User: The target is a DUF2384 domain-containing protein from Pseudomonadota: MNYKRIFLAGPLERIRMVKEGLPAAQAKQIIADLDMPINTAGWLVHVPVSTFNRKVKNSEVLAPDVSERFLGLAKLIGQVQAMVEESGNPEGFNAKLWTARWLNEPLPAFGGAAPVELMDTMEGQALVSTTLARMQSGAYA

The starting nanobody is: EVQLVESGGGLVQAGESLRLSCAASGSSSTIFYGGWYRQPPGKQREGVAAILKGGGADYAESVKGRFAISKANAKNTVYLQMNSLRPEDTAVYYCKVWISNDWYWGQGTQVTVSS

Modelled complex:
Amino acid sequence: MNYKRIFLAGPLERIRMVKEGLPAAQAKQIIADLDMPINTAGWLVHVPVSTFNRKVKNSEVLAPDVSERFLGLAKLIGQVQAMVEESGNPEGFNAKLWTARWLNEPLPAFGGAAPVELMDTMEGQALVSTTLARMQSGAYA
Amino acid sequence: EVQLVESGGGLVQAGESLRLSCAASGSSSTIFYGGWYRQPPGKQREGVAAILKGGGADYAESVKGRFAISKANAKNTVYLQMNSLRPEDTAVYYCKVWISNDWYWGQGTQVTVSS
């Protein structure tokens, strides 16, 4: 899966991906790339683990709301990759690993909450993405 | 083998300033993410400030406007400038950095602010 391409895609292209449904196998790859426990993934995207495993086994696509939450995780990984490449020295940096670990790091601005705690809603995903972008650029509201 | 050296702590009076430093050695990689955390006496460790490689920073509300995090990429060093110090800023201060695809913690440096 090309995470940077998902991040850089226009909003209409991402909407189309959501409406078509993300293949469950690609969602499994996102979980693996983030080293995310399957139970954490299940509550974060609002799908029972058994339902998710069945859809992977049967090569099914996920419902649009579940697909949107997974694409948000993919977009975040892509955002990190783009940040590193924009900074000019991407060689050797593991964007998937950093994102996996940073999702569990308490942020000062969140009063000790980790980003992963916010990723189960679209508002929370937007806040995490905006916070990361603000930290890269140095721009404050 | 990455090693962190923290420095700059000490005893100061309220209203004074301190500058903490956290220098990474043992890697050819640059710090991607630098953070400062503190543990006040008898309390849990809390985040204070963080900075990304691109220079953008984020702060806890309690220190916003008084503290400034910065970094010197050529020296692989993260700094915390602490101005207008208050007794409630008394804590052991720890740096945490992402370098060479892993997290590293400093050993902690004591900051004590007397009234």
């Amino acid at each position: 899966m090309n995470y940077k391409r998902i991040f850089l895609a226009g909003p209409l292209e991402r909407i189309r991906m959501v409406k078509e449904g993300l293949p469950a196998a690609q969602a499994k790859q996102i979980i693996a790339d983030l080293d995310m426990p399957i139970n954490t993934a299940g509550w974060l995207v609002h799908v029972p683990v058994s339902t998710f495993n069945r859809k992977v086994k049967n090569s099914e696509v996920l419902a649009p709301d579940v697909s949107e939450r997974f694409l948000g995780l993919a977009k975040l990984i892509g955002q990190v990759q783009a940040m590193v490449e924009e900074s000019g020295n991407p060689e050797g940096f593991n964007a998937k690993l950093w994102t996996a670990r940073w999702l569990n790091e308490p942020l000062p601005a969140f009063g000790g909450a980790a980003p992963v705690e916010l990723m189960d809603t679209m508002e929370g995903q937007a806040l995490v993405s905006t916070t990361l972008a603000r930290m890269q650029s140095g721009a404050y509201a | 083998e990455v090693q962190l050296v923290e420095s700059g702590g000490g005893l100061v009076q309220a209203g004074e300033s301190l500058r903490l430093s956290c220098a990474a050695s043992g890697s050819s990689s640059t710090i991607f993410y630098g953070g400062w955390y503190r543990q006040p006496p008898g309390k849990q460790r809390e985040g204070v400030a963080a900075i990304l490689k691109g220079g953008g920073a984020d702060y806890a509300e309690s220190v916003k406007g008084r503290f400034a995090i910065s970094k010197a990429n050529a020296k692989n060093t993260v700094y915390l400038q602490m101005n207008s110090l208050r007794p409630e800023d008394t804590a052991v201060y720890y740096c945490k950095v992402w370098i060479s695809n892993d997290w590293y913690w400093g050993q902690g440096t004591q900051v004590t602010v007397s009234s």

Nothing here has been made or measured; all structures and outcomes are computed predictions.

Binder Phe32, in CDR1, rests against target Val84, Phe93 and Trp98. Is the Phe32Leu variant predicted to bind less or more avidly?

Model: Far less avidly, so the starting design remains the parent. No reliable binding arrangement emerges. Leucine may be too small to cover this largely aromatic patch.

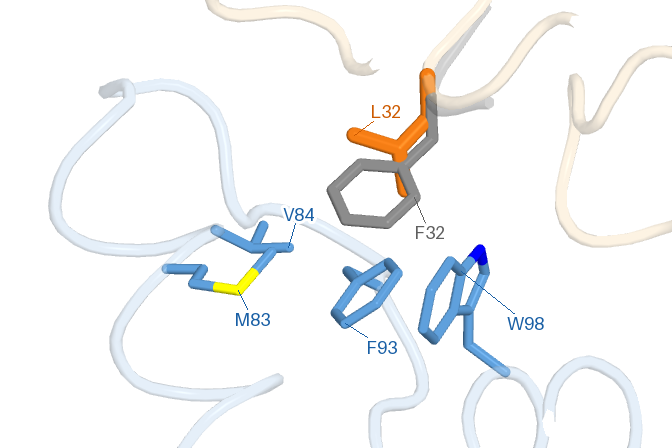
Phe32Leu near target Val84, Phe93 and Trp98, with the old side chain gray, the new one orange and target residues blue. In every panel, a dashed line is a polar contact in that particular model; the text follows the consensus of the predictions, so the two can differ.

User: Binder Asp102, in CDR3, forms a salt bridge with target Arg101. How does Asp102Gly change predicted affinity?

Model: Predicted affinity holds about steady, and the parent stays. Glycine makes no lasting target contact, suggesting that the bridge contributes little.

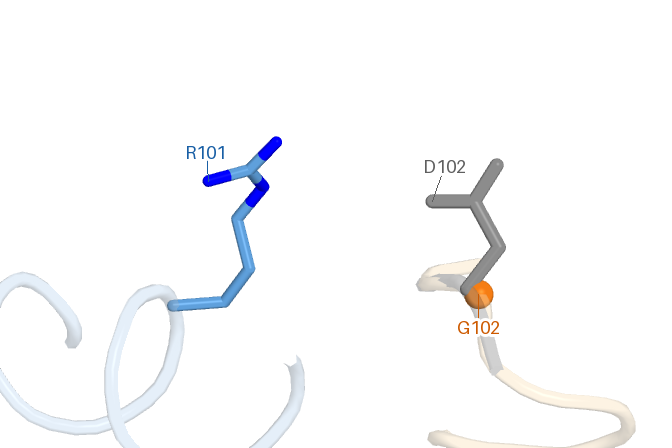
Asp102Gly beside target Arg101.

User: Binder Gly56, in CDR2, shares a backbone hydrogen bond with target Met135. If the parent acquires Gly56Ala, which way would binding move?

Model: Sharply downward, the prediction says. Ala56 touches target Ala139 and binder Tyr33 reaches target Met135, but the hydrogen bond disappears. The loop may need glycine's flexibility to form it.

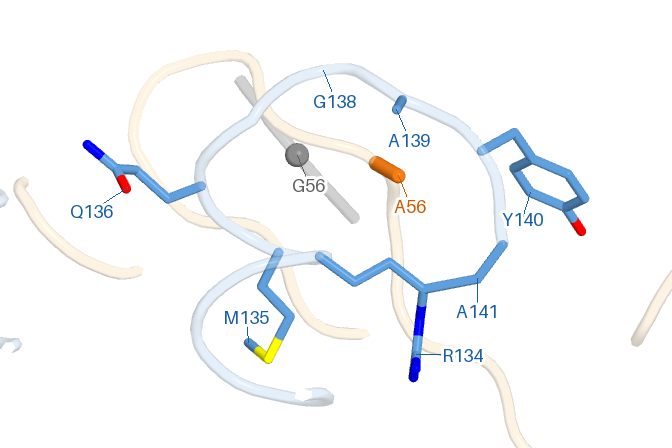
Gly56Ala with target Met135, Gln136 and Ala139.

User: Binder Asn101, in CDR3, touches target Asn94 and hydrogen-bonds to the target backbone at Gly92 and Asn94. In which direction does Asn101Leu push predicted binding?

Model: Steeply downward. Leucine meets target Leu97, but its side chain cannot replace the amide's hydrogen bonds, which probably explains the loss.

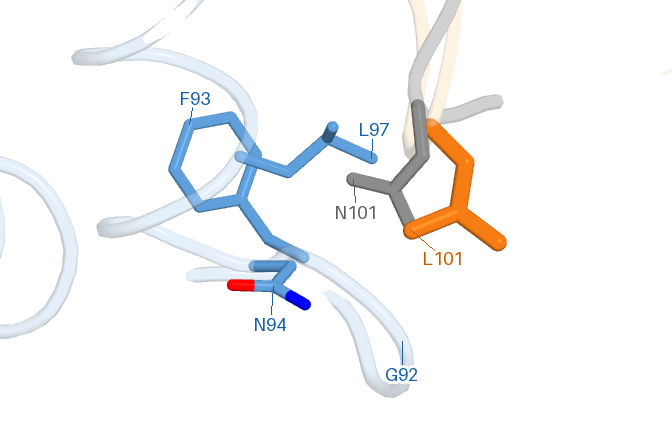
Asn101Leu with target Gly92, Asn94 and Leu97.

User: Binder Ala57, in CDR2, grazes target Met135 and Tyr140, while binder Lys96, in CDR3, forms a salt bridge with target Glu105. What would you anticipate from Ala57Val with Lys96His?

Model: A large decline in predicted binding, with no dependable placement on the target. Shorter, mostly neutral histidine may forfeit the bridge, though either mutation could be responsible.

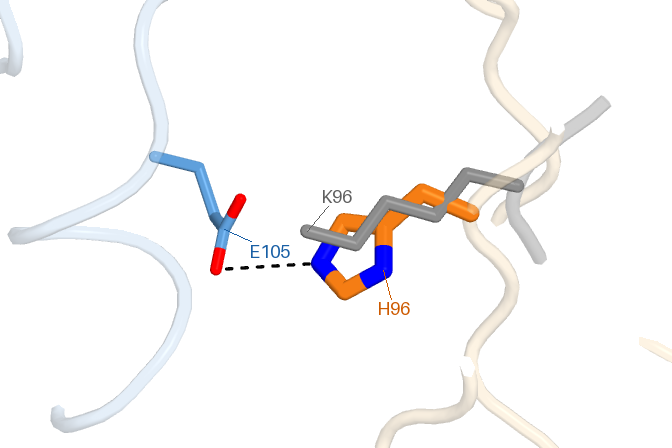
Lys96His beside target Glu105.

User: Binder Asp58, in CDR2, contacts target Ala109 and Met135 and pairs with the charge of target Arg134. Is Asp58Ile expected to bind less or more avidly?

Model: More avidly, and this variant becomes the parent. Isoleucine lies against target Leu107, Pro108, Ala109 and Met135, and binder Tyr33 also reaches that methionine. Covering this hydrophobic patch seems worth more than the salt bridge.

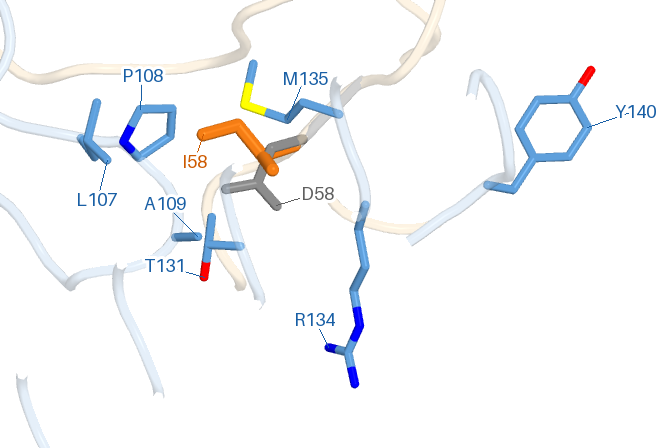
Asp58Ile with target Leu107, Pro108, Ala109, Arg134 and Met135.

User: Binder Leu52, in CDR2, touches target Met135 and Gln136, and binder Ile58 covers that patch. Describe the change in predicted affinity from Leu52Ile with Ile58Asp.

Model: Predicted affinity falls. Ile52 contacts target Met83, Trp98 and Met135. Asp58 hydrogen-bonds to the backbone of target Ala109 but gives up target Leu107 and Pro108. Undoing the earlier gain plausibly contributes, while the separate effect of Leu52Ile is unknown.

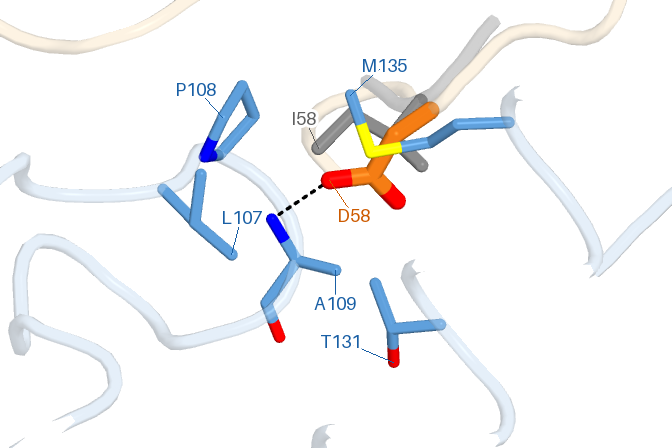
Ile58Asp with target Leu107, Pro108, Ala109 and Met135.

User: If the parent instead acquires Leu52Arg, at that same contact with target Met135 and Gln136, where would binding move?

Model: Far downward in the prediction, which yields no trustworthy complex. A long, charged side chain probably suits the methionine's greasy surroundings poorly.

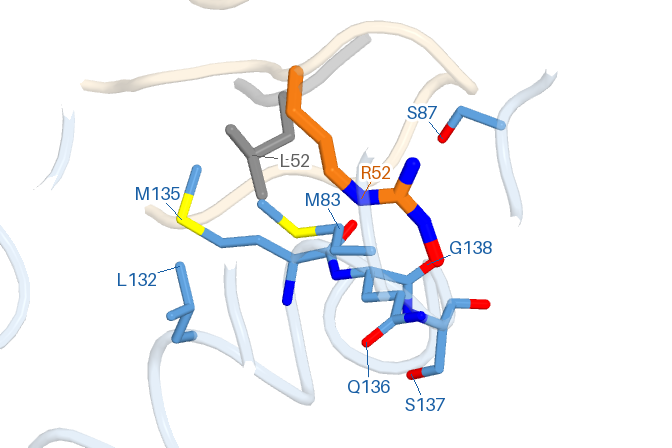
Leu52Arg with target Met83, Met135 and Gln136.

User: Binder Trp103, in CDR3, leans on target Glu105. In which direction does Trp103Phe push modelled binding?

Model: Upward, making this the new parent. Phenylalanine touches both Arg101 and Glu105 of the target. Backbone hydrogen bonds appear from binder Leu52 to target Met135 and from binder Gly54 and Gly55 to target Gln136, although binder Ile58 loses target Pro108. The smaller ring may let the whole nanobody settle more snugly.

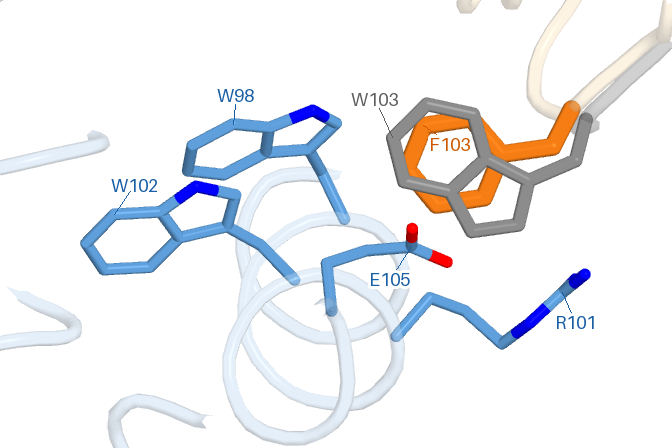
Trp103Phe with target Arg101 and Glu105.

User: In CDR2, binder Gly55 and Gly56 both hydrogen-bond to the target backbone at Gln136, and the latter also at Met135. What would you anticipate from Gly55Ser with Gly56Leu?

Model: A steep decline in predicted binding, and no convincing docked structure. Added side chains may distort the glycine-rich turn, consistent with Gly56Ala, but the two mutations' effects cannot be separated.

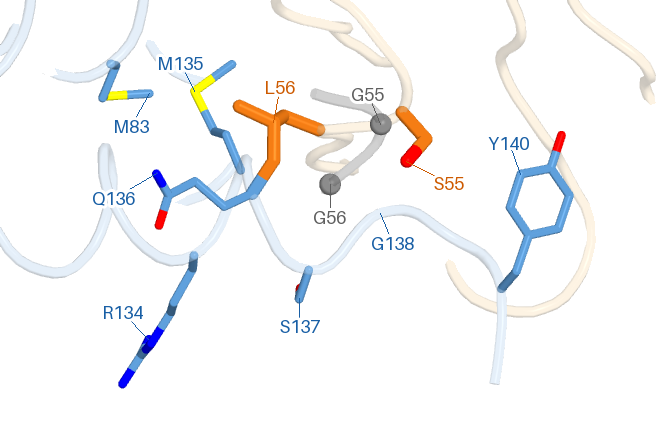
Gly55Ser and Gly56Leu with target Met135 and Gln136.

User: Binder Thr30, in CDR1, has no stable target contact, while binder Trp98, in CDR3, meets the target's Leu97, Trp98 and Arg101. Is Thr30Glu with Trp98Phe predicted to bind less or more avidly?

Model: Less avidly. Glu30 finds no steady partner, and Phe98 touches target Phe93 and Trp98. Binder Ile58 gains target Pro108 and binder Asn101 gains target Phe93, but binder Leu52 and Gly54 lose their backbone hydrogen bonds. The smaller ring may shift the fit, though the glutamate could also matter.

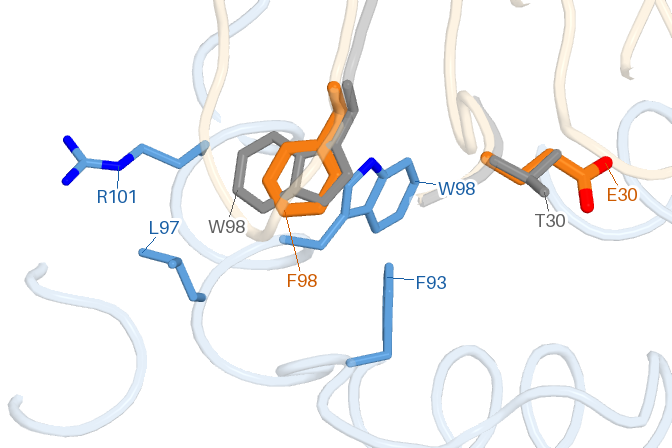
Thr30Glu and Trp98Phe with target Phe93, Leu97, Trp98 and Arg101.

User: Binder Asp102 still pairs with target Arg101. Describe the change in predicted affinity from Asp102Tyr.

Model: Predicted affinity is essentially unchanged, so aspartate stays. Tyrosine, like glycine, holds no consistent contact, again implying a dispensable salt bridge.

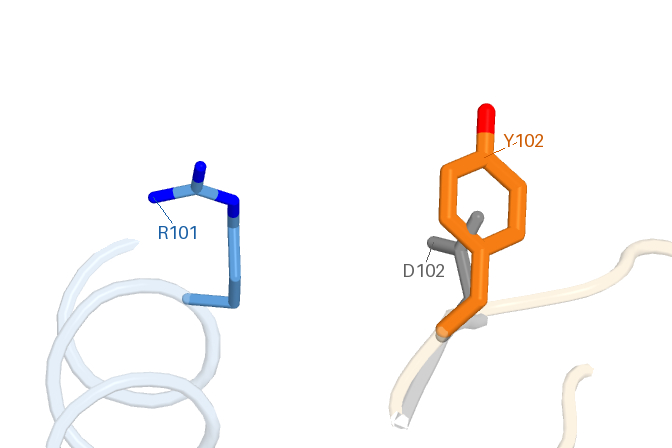
Asp102Tyr beside target Arg101.

User: Binder Ile58 now touches target Leu107, Ala109, Thr131, Arg134 and Met135. If the parent acquires Ile58Tyr, which way would binding move?

Model: A long way down, by prediction. Tyrosine contacts target Leu107, Pro108 and Met135, but binder Tyr33 loses that methionine, and binder Leu52 and Gly54 lose their backbone hydrogen bonds. The site seems to favor a compact hydrophobic group, with a bulky ring displacing the loop.

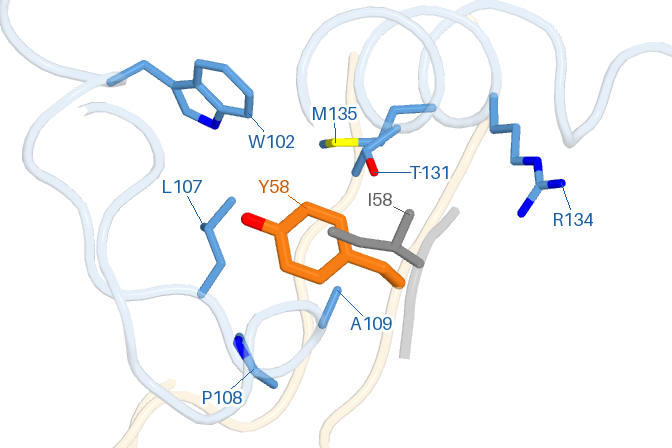
Ile58Tyr with target Leu107, Pro108 and Met135.

User: Binder Phe32 sits against target Val84, Phe93 and Trp98, while binder Tyr59, in CDR2, brushes target Pro108 and Ala109. In which direction do Phe32Trp and Tyr59Phe together push predicted binding?

Model: Upward, and both are carried forward. Trp32 keeps the old contacts and adds target Met83 and Gln136, while Phe59 stays peripheral. Fuller coverage by the larger ring is a plausible reason that fits the Phe32Leu result, but neither mutation is tried alone.

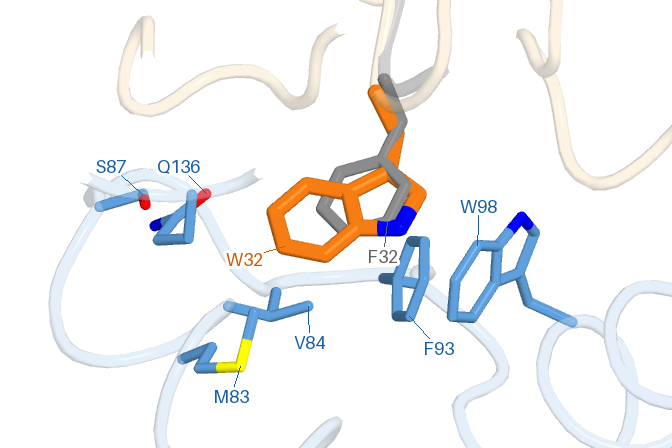
Phe32Trp with target Met83, Val84, Phe93, Trp98 and Gln136.

User: Binder Asn101 retains its hydrogen bonds to target Gly92 and Asn94. What would you anticipate from Asn101Val?

Model: A large decline in computed binding. Valine only skims target Gly92, Leu97 and Arg101. Elsewhere, binder Trp32 loses target Gln136, binder Ile58 trades target Ala109 for Arg134, and binder Trp98 gains target Phe93. As with leucine, the missing hydrogen bonds are the likely cause.

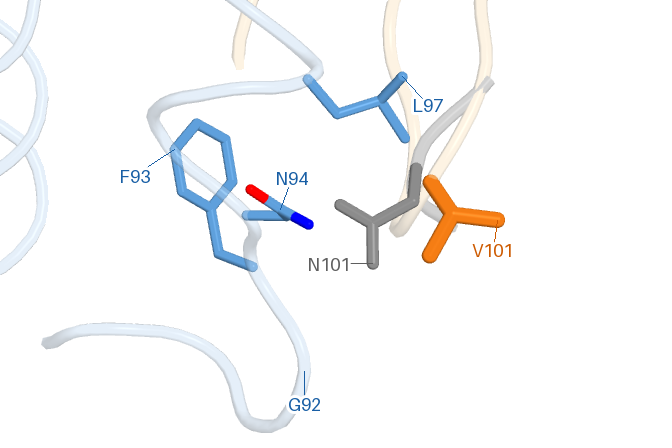
Asn101Val with target Gly92, Asn94 and Leu97.

User: Is Asn101Phe, replacing that same hydrogen-bonding amide, expected to bind less or more avidly than the parent?

Model: Far less avidly, with no reliable structure for the complex. Hydrophobic replacements of three different sizes all fare badly, which points to polarity more than size.

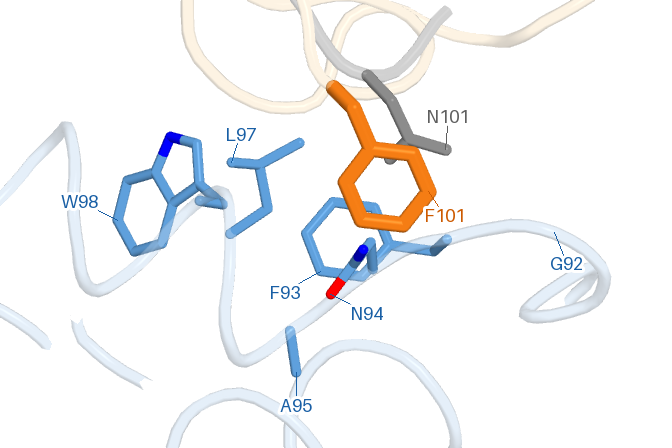
Asn101Phe, overlaid on the parent's pose, with target Gly92, Phe93 and Asn94.

User: Which design is best overall, and what does this target want from a binder?

Model: The best carries Phe32Trp, Asp58Ile, Tyr59Phe and Trp103Phe: EVQLVESGGGLVQAGESLRLSCAASGSSSTIWYGGWYRQPPGKQREGVAAILKGGGAIFAESVKGRFAISKANAKNTVYLQMNSLRPEDTAVYYCKVWISNDFYWGQGTQVTVSS

It is predicted to bind far better than the starting design, with a confidently modelled interface.

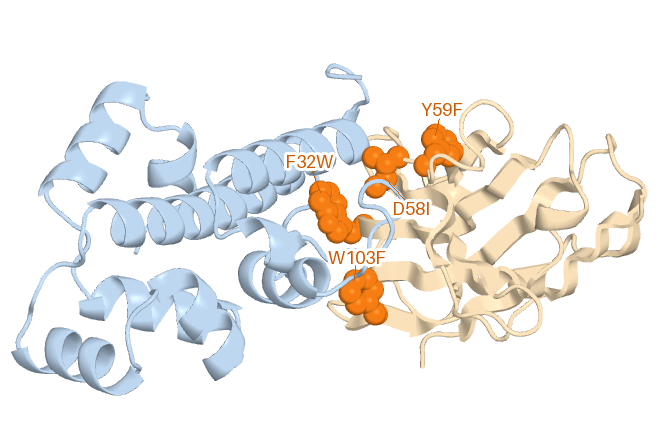
The final complex, with the target pale blue, the binder pale orange and the mutated side chains as orange spheres.

The predictions favor large aromatics, the binder's Trp32, Tyr33 and Trp98, around the target's helical Trp98. Size needs matching to each site, however: binder position 103 does better with phenylalanine than tryptophan, and position 58 with isoleucine than aspartate or tyrosine. Binder Leu52 adds hydrophobic contact with target Met135.

They also favor hydrogen bonds to the target's backbone, from the binder's glycine-rich turn at positions 54 to 56 to target Met135 and Gln136, and from binder Asn101 to target Gly92 and Asn94. The salt bridge from binder Lys96 to target Glu105 may be worth keeping, whereas binder position 102 tolerates losing its charge.

In the binder, the predictions argue against shrinking position 32 to leucine, placing arginine at 52, adding a side chain at 56, or making 101 hydrophobic.